The starting design was a nanobody (VHH) modelled against a DUF4189 domain-containing protein from Pseudomonadota, with its CDR2 and CDR3 loops lying across a target strand and the neighboring helices and loops.

Target sequence: MFRFLFLFYIFISISYGSDQKGNTFIQQLLEWNIDYKKLDKFKSGAGCMPKNKSKYEALGLSYNLADINYAKKIALQGCEQMKKKNKILNECNCEIIFINNHFVTKE

Starting nanobody: QVQLVESGGGPVEAGGSLRLSCAASGRTFSIESMAWFRQAPGKEREFLSVLFLGLEAVSIADSVKGRFTMSRDPAKITVYLQMNGLKPEDTAVYYCAALRSPPGAIYLGLYGFDDWGQGTQVTVSS

The two are predicted to dock like this:
Amino acid sequence: MFRFLFLFYIFISISYGSDQKGNTFIQQLLEWNIDYKKLDKFKSGAGCMPKNKSKYEALGLSYNLADINYAKKIALQGCEQMKKKNKILNECNCEIIFINNHFVTKE
Amino acid sequence: QVQLVESGGGPVEAGGSLRLSCAASGRTFSIESMAWFRQAPGKEREFLSVLFLGLEAVSIADSVKGRFTMSRDPAKITVYLQMNGLKPEDTAVYYCAALRSPPGAIYLGLYGFDDWGQGTQVTVSS
């Protein structure tokens, strides 16, 4: 009984942790009427979520590019550009969130 | 540079309709998205809609959803704002804005558009 509950707890914790940032990225793009999952590859998404916030305050994405490394670079550059334009340079760091349709874990 | 020119504003009676146009010229190949904003007297500039040119995706602000729609001319970089069911509180200067980015890139945010038009006045009488 105790071992079963322990394994169940670990599974839930891992799932919730990895899904929250990815789900937030997907949902914020849907608010802009952009379905990231349907965009042509190669593609990537990047974002900047301040420590005390539950939403990204800068987002960049790339799609339909010939090279995944270039797609990642463009997404990060977009996030950094929006940080600058929104004047939030010191509130968070831009990070890759998706590589194609794969959510990137932070570790 | 990109030059943006709005047109189609003017007086209109409440309940009426107007269609605004924004024509882009210059280095238009770099435009990733175009947006409509408005500013009423004594108020902050308000986001209305954005069109992402490469995706042909449109997002409309909740405050005008169902009344305003955004579209583009497929042959050139011109966007339209169709405004229906106009109310006196829609009275404002309407601005077109453009965001430039590399091909295949989308930058998301309400601020930081690169180029702005001069604006066109919309006046809705009751």

Residues were numbered sequentially along each chain, without an antibody numbering scheme. Nothing was measured: the structures were computed, and every effect on binding was judged from a predicted interface.

The target's Trp32 was surrounded by the binder's Val50, Phe52, Ser59, Leu108 and Leu110. In CDR3, Gly104, Ile106 and Leu108 formed backbone hydrogen bonds with the target's Tyr63, Leu61 and Leu59, respectively, much as adjacent strands do in a sheet. The binder's Pro102 and Tyr107 rested on a helical stretch of the target, whose Lys85 formed a salt bridge with the binder's Asp114.

The first candidate carried L55F in CDR2, and its interaction with the target was predicted to suffer greatly. Leu55 had packed against the target's Ile34, Leu39 and Tyr63, whereas the variant could not be placed reliably. Both side chains are hydrophobic, so the patch may have been a poor match for the larger, flat ring. The starting design remained the parent sequence.

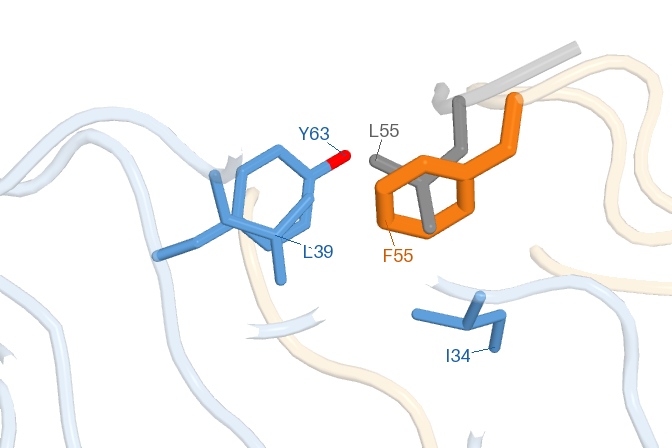
L55F beside target residues Ile34, Leu39 and Tyr63, with the old side chain in gray, the new one in orange and the target's residues in blue. Throughout, dashed lines are the polar contacts of just the one model drawn; the discussion ignores those that don't recur across predictions.

Introduced into the parent sequence, L110R in CDR3 produced a predicted gain in binding and was carried forward. Arginine lay against the target's Trp32 as leucine had, and its charged group may have interacted favorably with the aromatic ring. The contacts alone did not explain the gain, since the binder's Ile106 lost its packing on target Ile34 and its Leu108 lost the backbone bond to target Leu59.

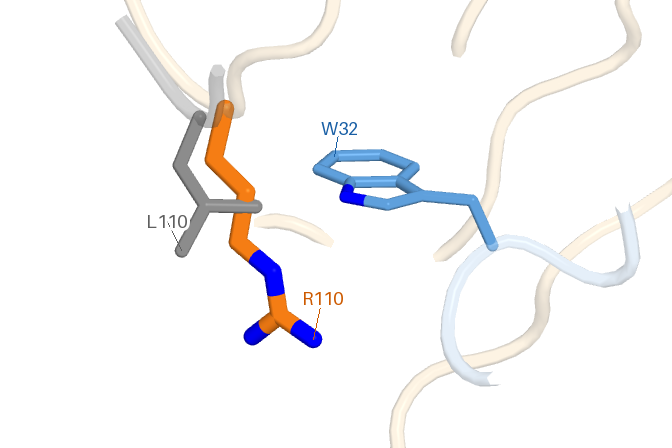
L110R next to the target's Trp32.

The interaction made by the F52Y variant was predicted to lose much of the parent's strength. Tyrosine in this CDR2 position still met the target's Trp32 and Ile34, the binder's Phe47 gained contact with that tryptophan, and the contacts lost with L110R returned. None of this accounted for the loss, although burying a hydroxyl among nonpolar groups could have been costly. Phe52 was retained.

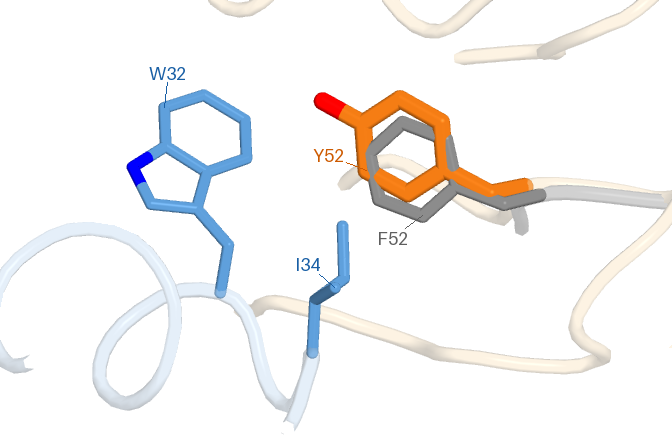
F52Y with the target's Trp32 and Ile34.

With G112K in CDR3, the modelled interaction with the target suffered heavily. Lysine preserved the backbone hydrogen bond that glycine had made to the target's Lys85, so the cause presumably lay elsewhere. The change set one positive charge near another and removed glycine's backbone freedom, either of which might have mattered. It was discarded.

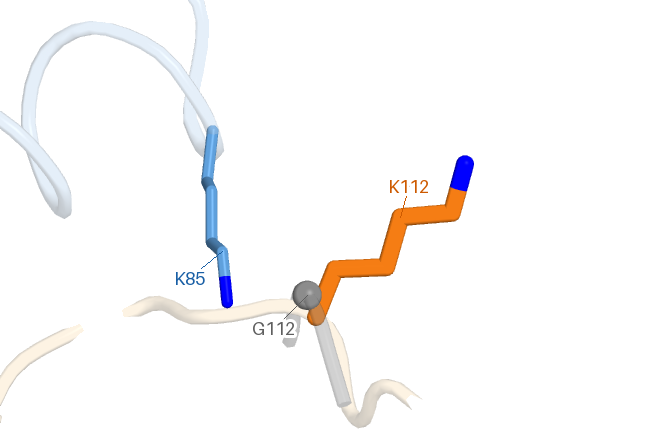
G112K beside the target's Lys85.

Introduced together, E32D in CDR1 and P103L and G104T in CDR3 produced a large loss in predicted binding. The binder's Glu32 had made no consistent contact, its Pro103 had grazed target Leu65, and its Gly104 had paired with the backbone of target Tyr63. No dependable binding arrangement emerged for the candidate, which was dropped. A disturbed CDR3 shape was plausible, but no single change could be blamed.

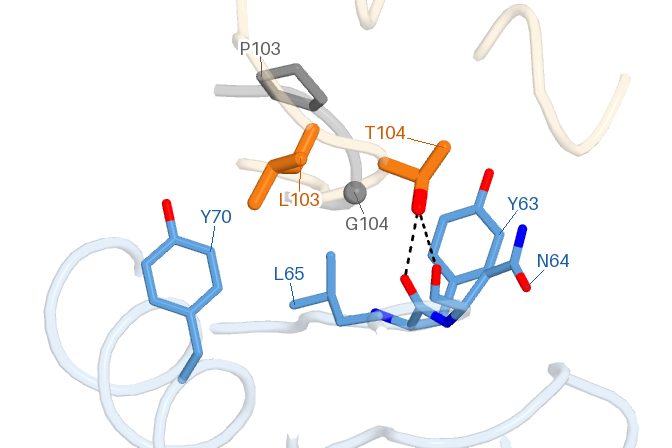
G104T and P103L near the target's Tyr63, Asn64, Leu65 and Tyr70.

The computed interaction of the P102R variant lost strength against the parent sequence. Proline in this CDR3 position had only brushed the target's Ile74, and arginine made similarly light contact with target Tyr70 and Ile74. The loop may have given up proline's rigidity for little in return, and Pro102 stayed.

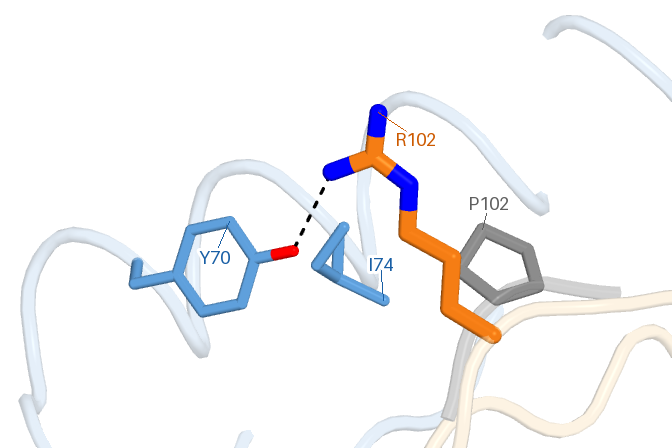
P102R near the target's Tyr70 and Ile74.

The interaction between the target and the F52A variant was expected to suffer severely. The CDR2 phenylalanine had covered the target's Trp32 and Ile34, and without it the nanobody's position became uncertain. Alanine was probably too small to fill that space. Together with F52Y, this suggested a need for a large, wholly nonpolar side chain, and the parent was left unchanged.

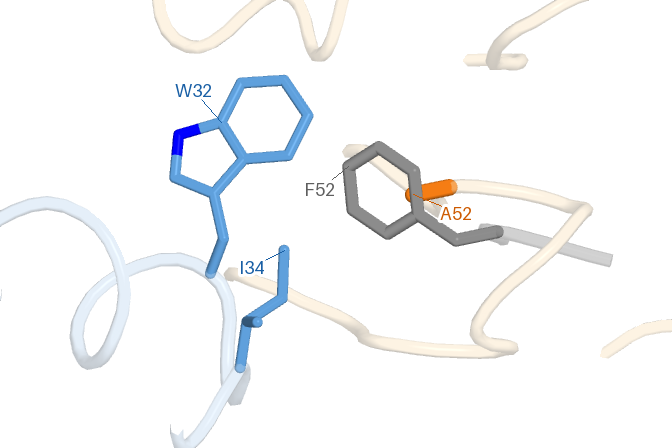
F52A with the target's Trp32 and Ile34.

Combining V58P in CDR2 with R110L and Y111R in CDR3 produced a steep fall in modelled binding. In the parent, Val58 had made a backbone hydrogen bond to target Asn33, Arg110 had lain on target Trp32, and Tyr111 had skimmed target Lys85 and Asn86. The candidate had no reliable placement and was set aside. It reversed an earlier gain and introduced a proline, which cannot donate a backbone hydrogen bond, but the individual effects were not separable.

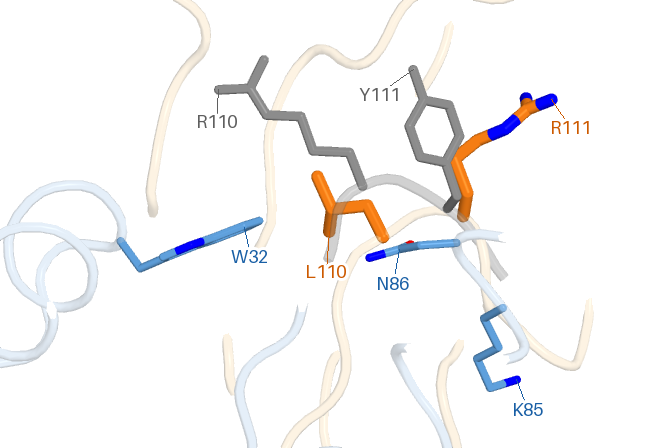
R110L and Y111R laid onto the parent's pose, with the target's Trp32, Lys85 and Asn86.

The interaction made by the L108N variant was computed to be far weaker than that of the parent sequence. Leu108 in CDR3 had nestled among the target's Leu29, Trp32 and Leu59, and no trustworthy complex was obtained with asparagine. A polar amide would probably shed water in this hydrophobic pocket without adequate compensation. Leucine was kept.

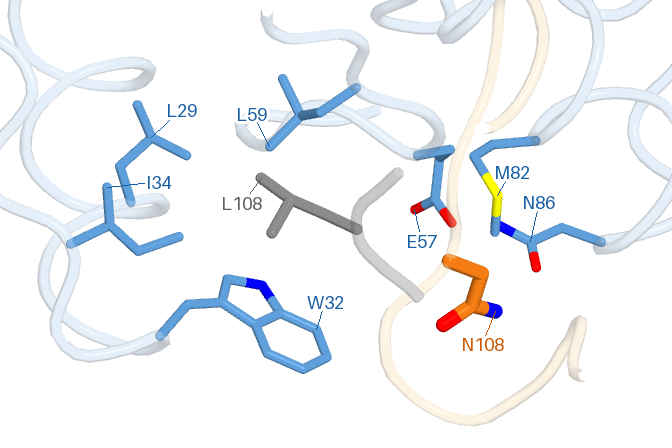
L108N laid onto the parent's pose, among target residues including Leu29, Trp32 and Leu59.

With F52Y and G54P in CDR2 and G104L in CDR3, the predicted interaction suffered greatly. The binder's Phe52 had packed against target Trp32 and Ile34, while its Gly54 had lightly touched target Tyr63 and its Gly104 had bonded to that tyrosine's backbone. The candidate could not be positioned with confidence and was dropped. Because F52Y alone had been very unfavorable, the result said little about either glycine.

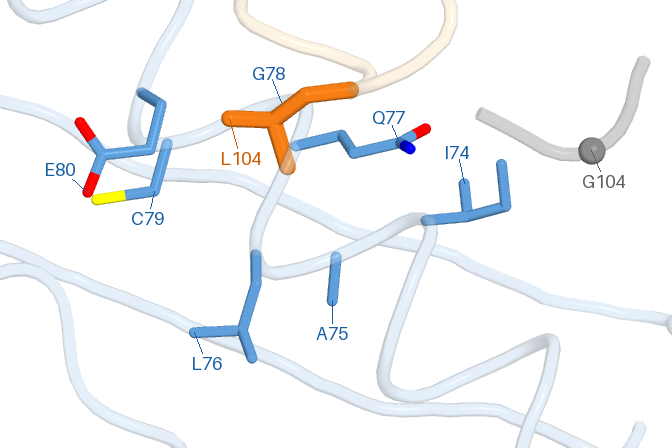
G104L laid onto the parent's pose, with target residues Ile74 through Glu80.

Introduced into the parent sequence, G109S produced essentially no net change in predicted binding. Glycine in this CDR3 position had made glancing contact with the target's Trp32 and Met82, and serine added only a faint touch on target Asn86. A small side chain apparently fitted without contributing much, and the change was not adopted.

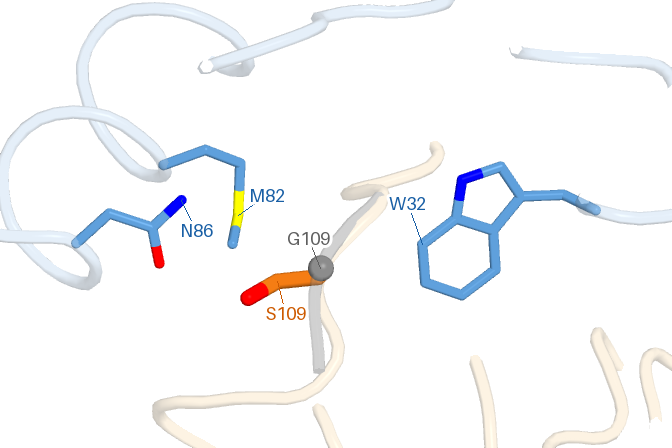
G109S near the target's Trp32, Met82 and Asn86.

The candidate with P102T, Y107F and Y111H, all in CDR3, lost predicted strength against the parent sequence. Phe107 packed against the target's Gln81 and Lys85 as well as Met82. However, Thr102 exchanged a marginal contact with target Ile74 for one with Tyr70, and His111 grazed target Asn86 but no longer Lys85. Losing proline may again have mattered, although no change was isolated, and none was kept.

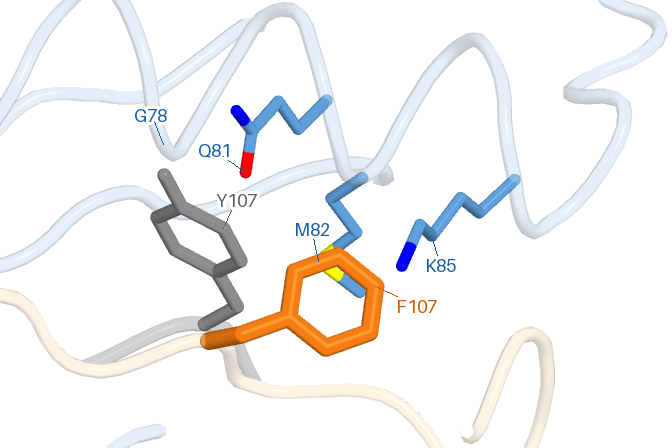
Y107F with the target's Gly78, Gln81, Met82 and Lys85.

The interaction between the target and the G104A variant was predicted to suffer sharply. Gly104 had paired with the backbone of the target's Tyr63, and adding just a methyl group left the complex poorly defined. CDR3 may have required a backbone conformation here that alanine adopts less readily. The parent sequence stood.

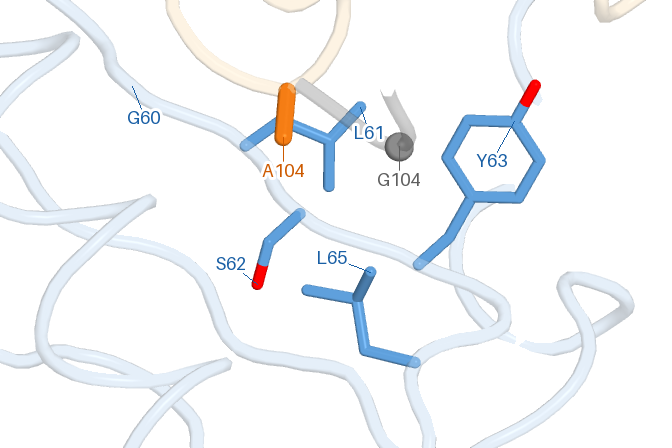
G104A laid onto the parent's pose, beside target residues Gly60 through Tyr63 and Leu65.

Placed in the parent sequence, G109T produced a gain in computed binding and was carried forward alongside L110R. Where glycine had only skimmed the surface, threonine packed against the target's Lys85 and hydrogen-bonded to its Asn86. This seemingly outweighed the loss of binder Tyr107's packing on target Met82 and of binder Asp114's salt bridge. Since serine had been neutral, threonine's extra methyl group may have supplied packing and oriented the hydroxyl.

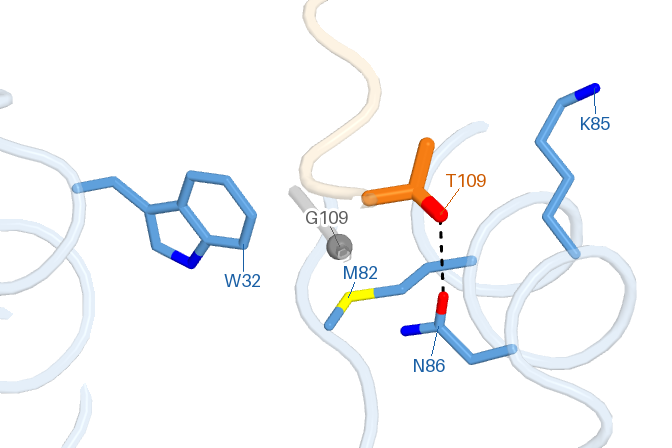
G109T with the target's Trp32, Met82, Lys85 and Asn86.

The modelled interaction of the G112P variant fell far below the strength of the parent sequence. Proline rested against the target's Lys85 but lacked glycine's backbone hydrogen bond to it, while the binder's Thr109 gained contact with target Met82 and lost its bond to Asn86. Lysine had also fared badly here despite keeping the backbone bond, which pointed to a need for glycine's small size or flexibility. Gly112 was retained.

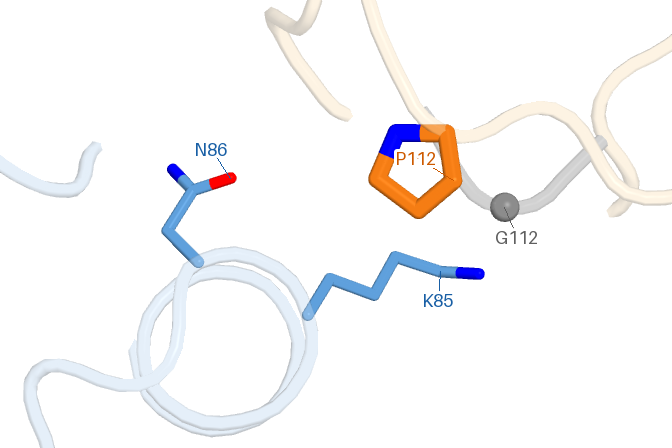
G112P beside the target's Lys85 and Asn86.

With E32R in CDR1 and G104N in CDR3, the interaction with the target was predicted to benefit, and both changes entered the parent sequence. Asn104 kept the backbone pairing with target Tyr63, packed against that residue and Leu65, and hydrogen-bonded to the backbone of target Asn64. Elsewhere, the binder's Leu99 settled on target Met82 and Lys85 and its Pro102 on target Ile74, while its Tyr107 lost packing on target Gln81 and its Gly112 lost the bond to Lys85.

Binder position 32 made no consistent contact before or after, so Asn104 was the likelier contributor, though it was never tested alone. Asparagine adopts glycine-like backbone conformations more readily than alanine, threonine or leucine, which could reconcile the outcomes at this position.

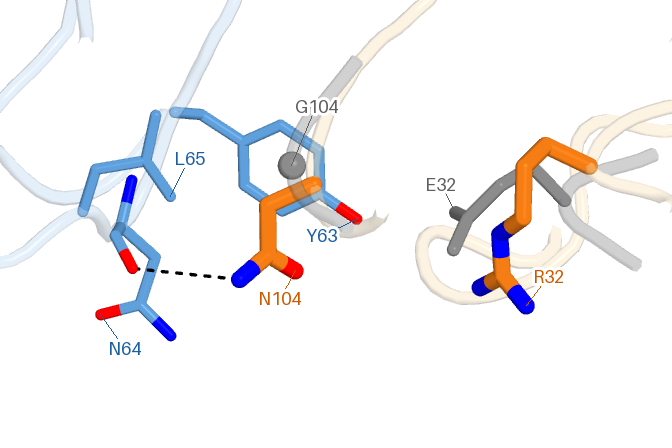
G104N and E32R, shown with the target's Tyr63, Asn64 and Leu65.

Introduced together into CDR2, G54A and L55D produced a large loss in expected binding. Gly54 had brushed the target's Tyr63, and Leu55 had packed against target Leu39 and Tyr63. The candidate found no convincing position and was discarded. A carboxylate would probably suit this hydrophobic patch poorly, although an effect of the alanine could not be excluded.

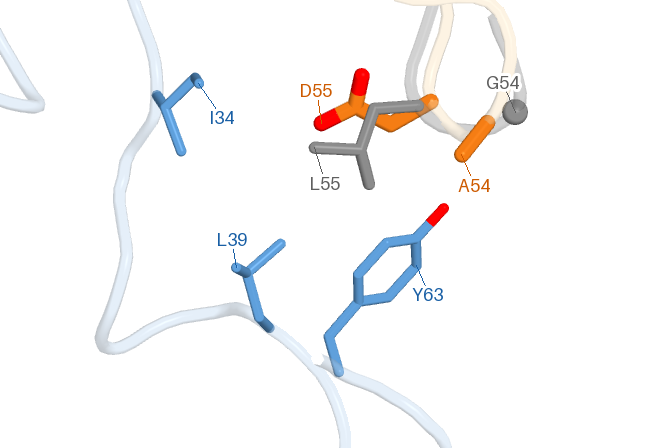
L55D and G54A laid onto the parent's pose, with the target's Ile34, Leu39 and Tyr63.

The candidate with A57I in CDR2 and S101A and A105S in CDR3 gained predicted strength over the parent sequence, and its changes were kept. Ile57 packed against the target's Asn33 and Ile34, which alanine had scarcely reached. Binder position 101 still made no consistent contact, and position 105 remained in light contact with target Leu61, Ser62, Tyr63 and Ile74. The binder's Ser59 lost its hydrogen bond to the backbone of target Glu31. The larger hydrophobic side chain at position 57 offered the simplest explanation, but its effect was not isolated.

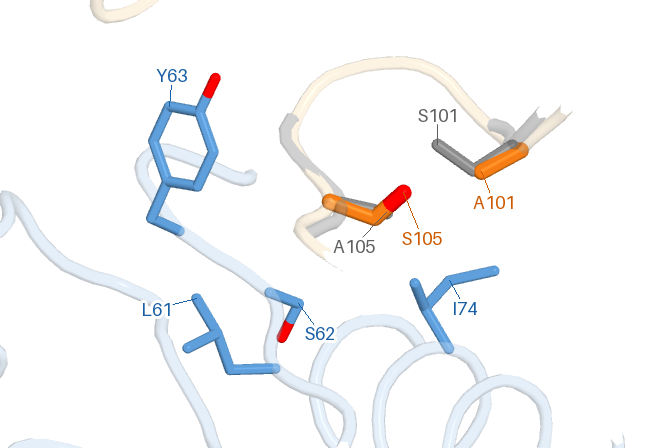
A105S and S101A, shown with the target's Leu61, Ser62, Tyr63 and Ile74.

This candidate was the best design overall. It carried E32R, A57I, S101A, G104N, A105S, G109T and L110R, had a confidently modelled interface, and was predicted to bind far better than the starting nanobody.

Final sequence: QVQLVESGGGPVEAGGSLRLSCAASGRTFSIRSMAWFRQAPGKEREFLSVLFLGLEIVSIADSVKGRFTMSRDPAKITVYLQMNGLKPEDTAVYYCAALRAPPNSIYLTRYGFDDWGQGTQVTVSS

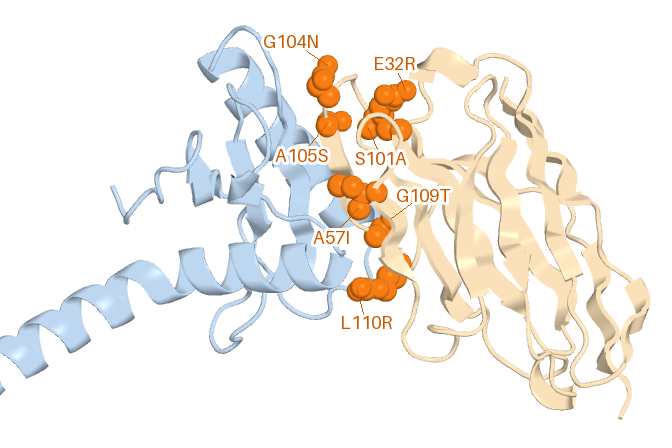
The whole final complex, with the target in pale blue, the binder in pale orange and the side chains that differ from the start as orange spheres.

Overall, the predictions favored a binder that covered the target's hydrophobic surface around Trp32, Ile34 and Tyr63 with well-fitted nonpolar side chains: Phe52, Leu55, Ile106 and Leu108, probably helped by Ile57. Arginine was preferred to leucine at binder position 110, against the same tryptophan. They also favored a CDR3 backbone paired with the target's Leu59, Leu61 and Tyr63, with proline at binder position 102, asparagine or glycine at 104, and glycine at 112. Near the target's Met82, Lys85 and Asn86, the preferred design offered Thr109 for packing and hydrogen bonding and Asp114 for a salt bridge.

The predictions argued against shrinking the binder's Phe52 or giving it a hydroxyl, replacing Leu55 with a ring or probably a charge, and making position 108 polar. Arginine at 102, alanine at 104, and lysine or proline at 112 were also disfavored, suggesting that the shape of CDR3 needed preserving along with its contacts.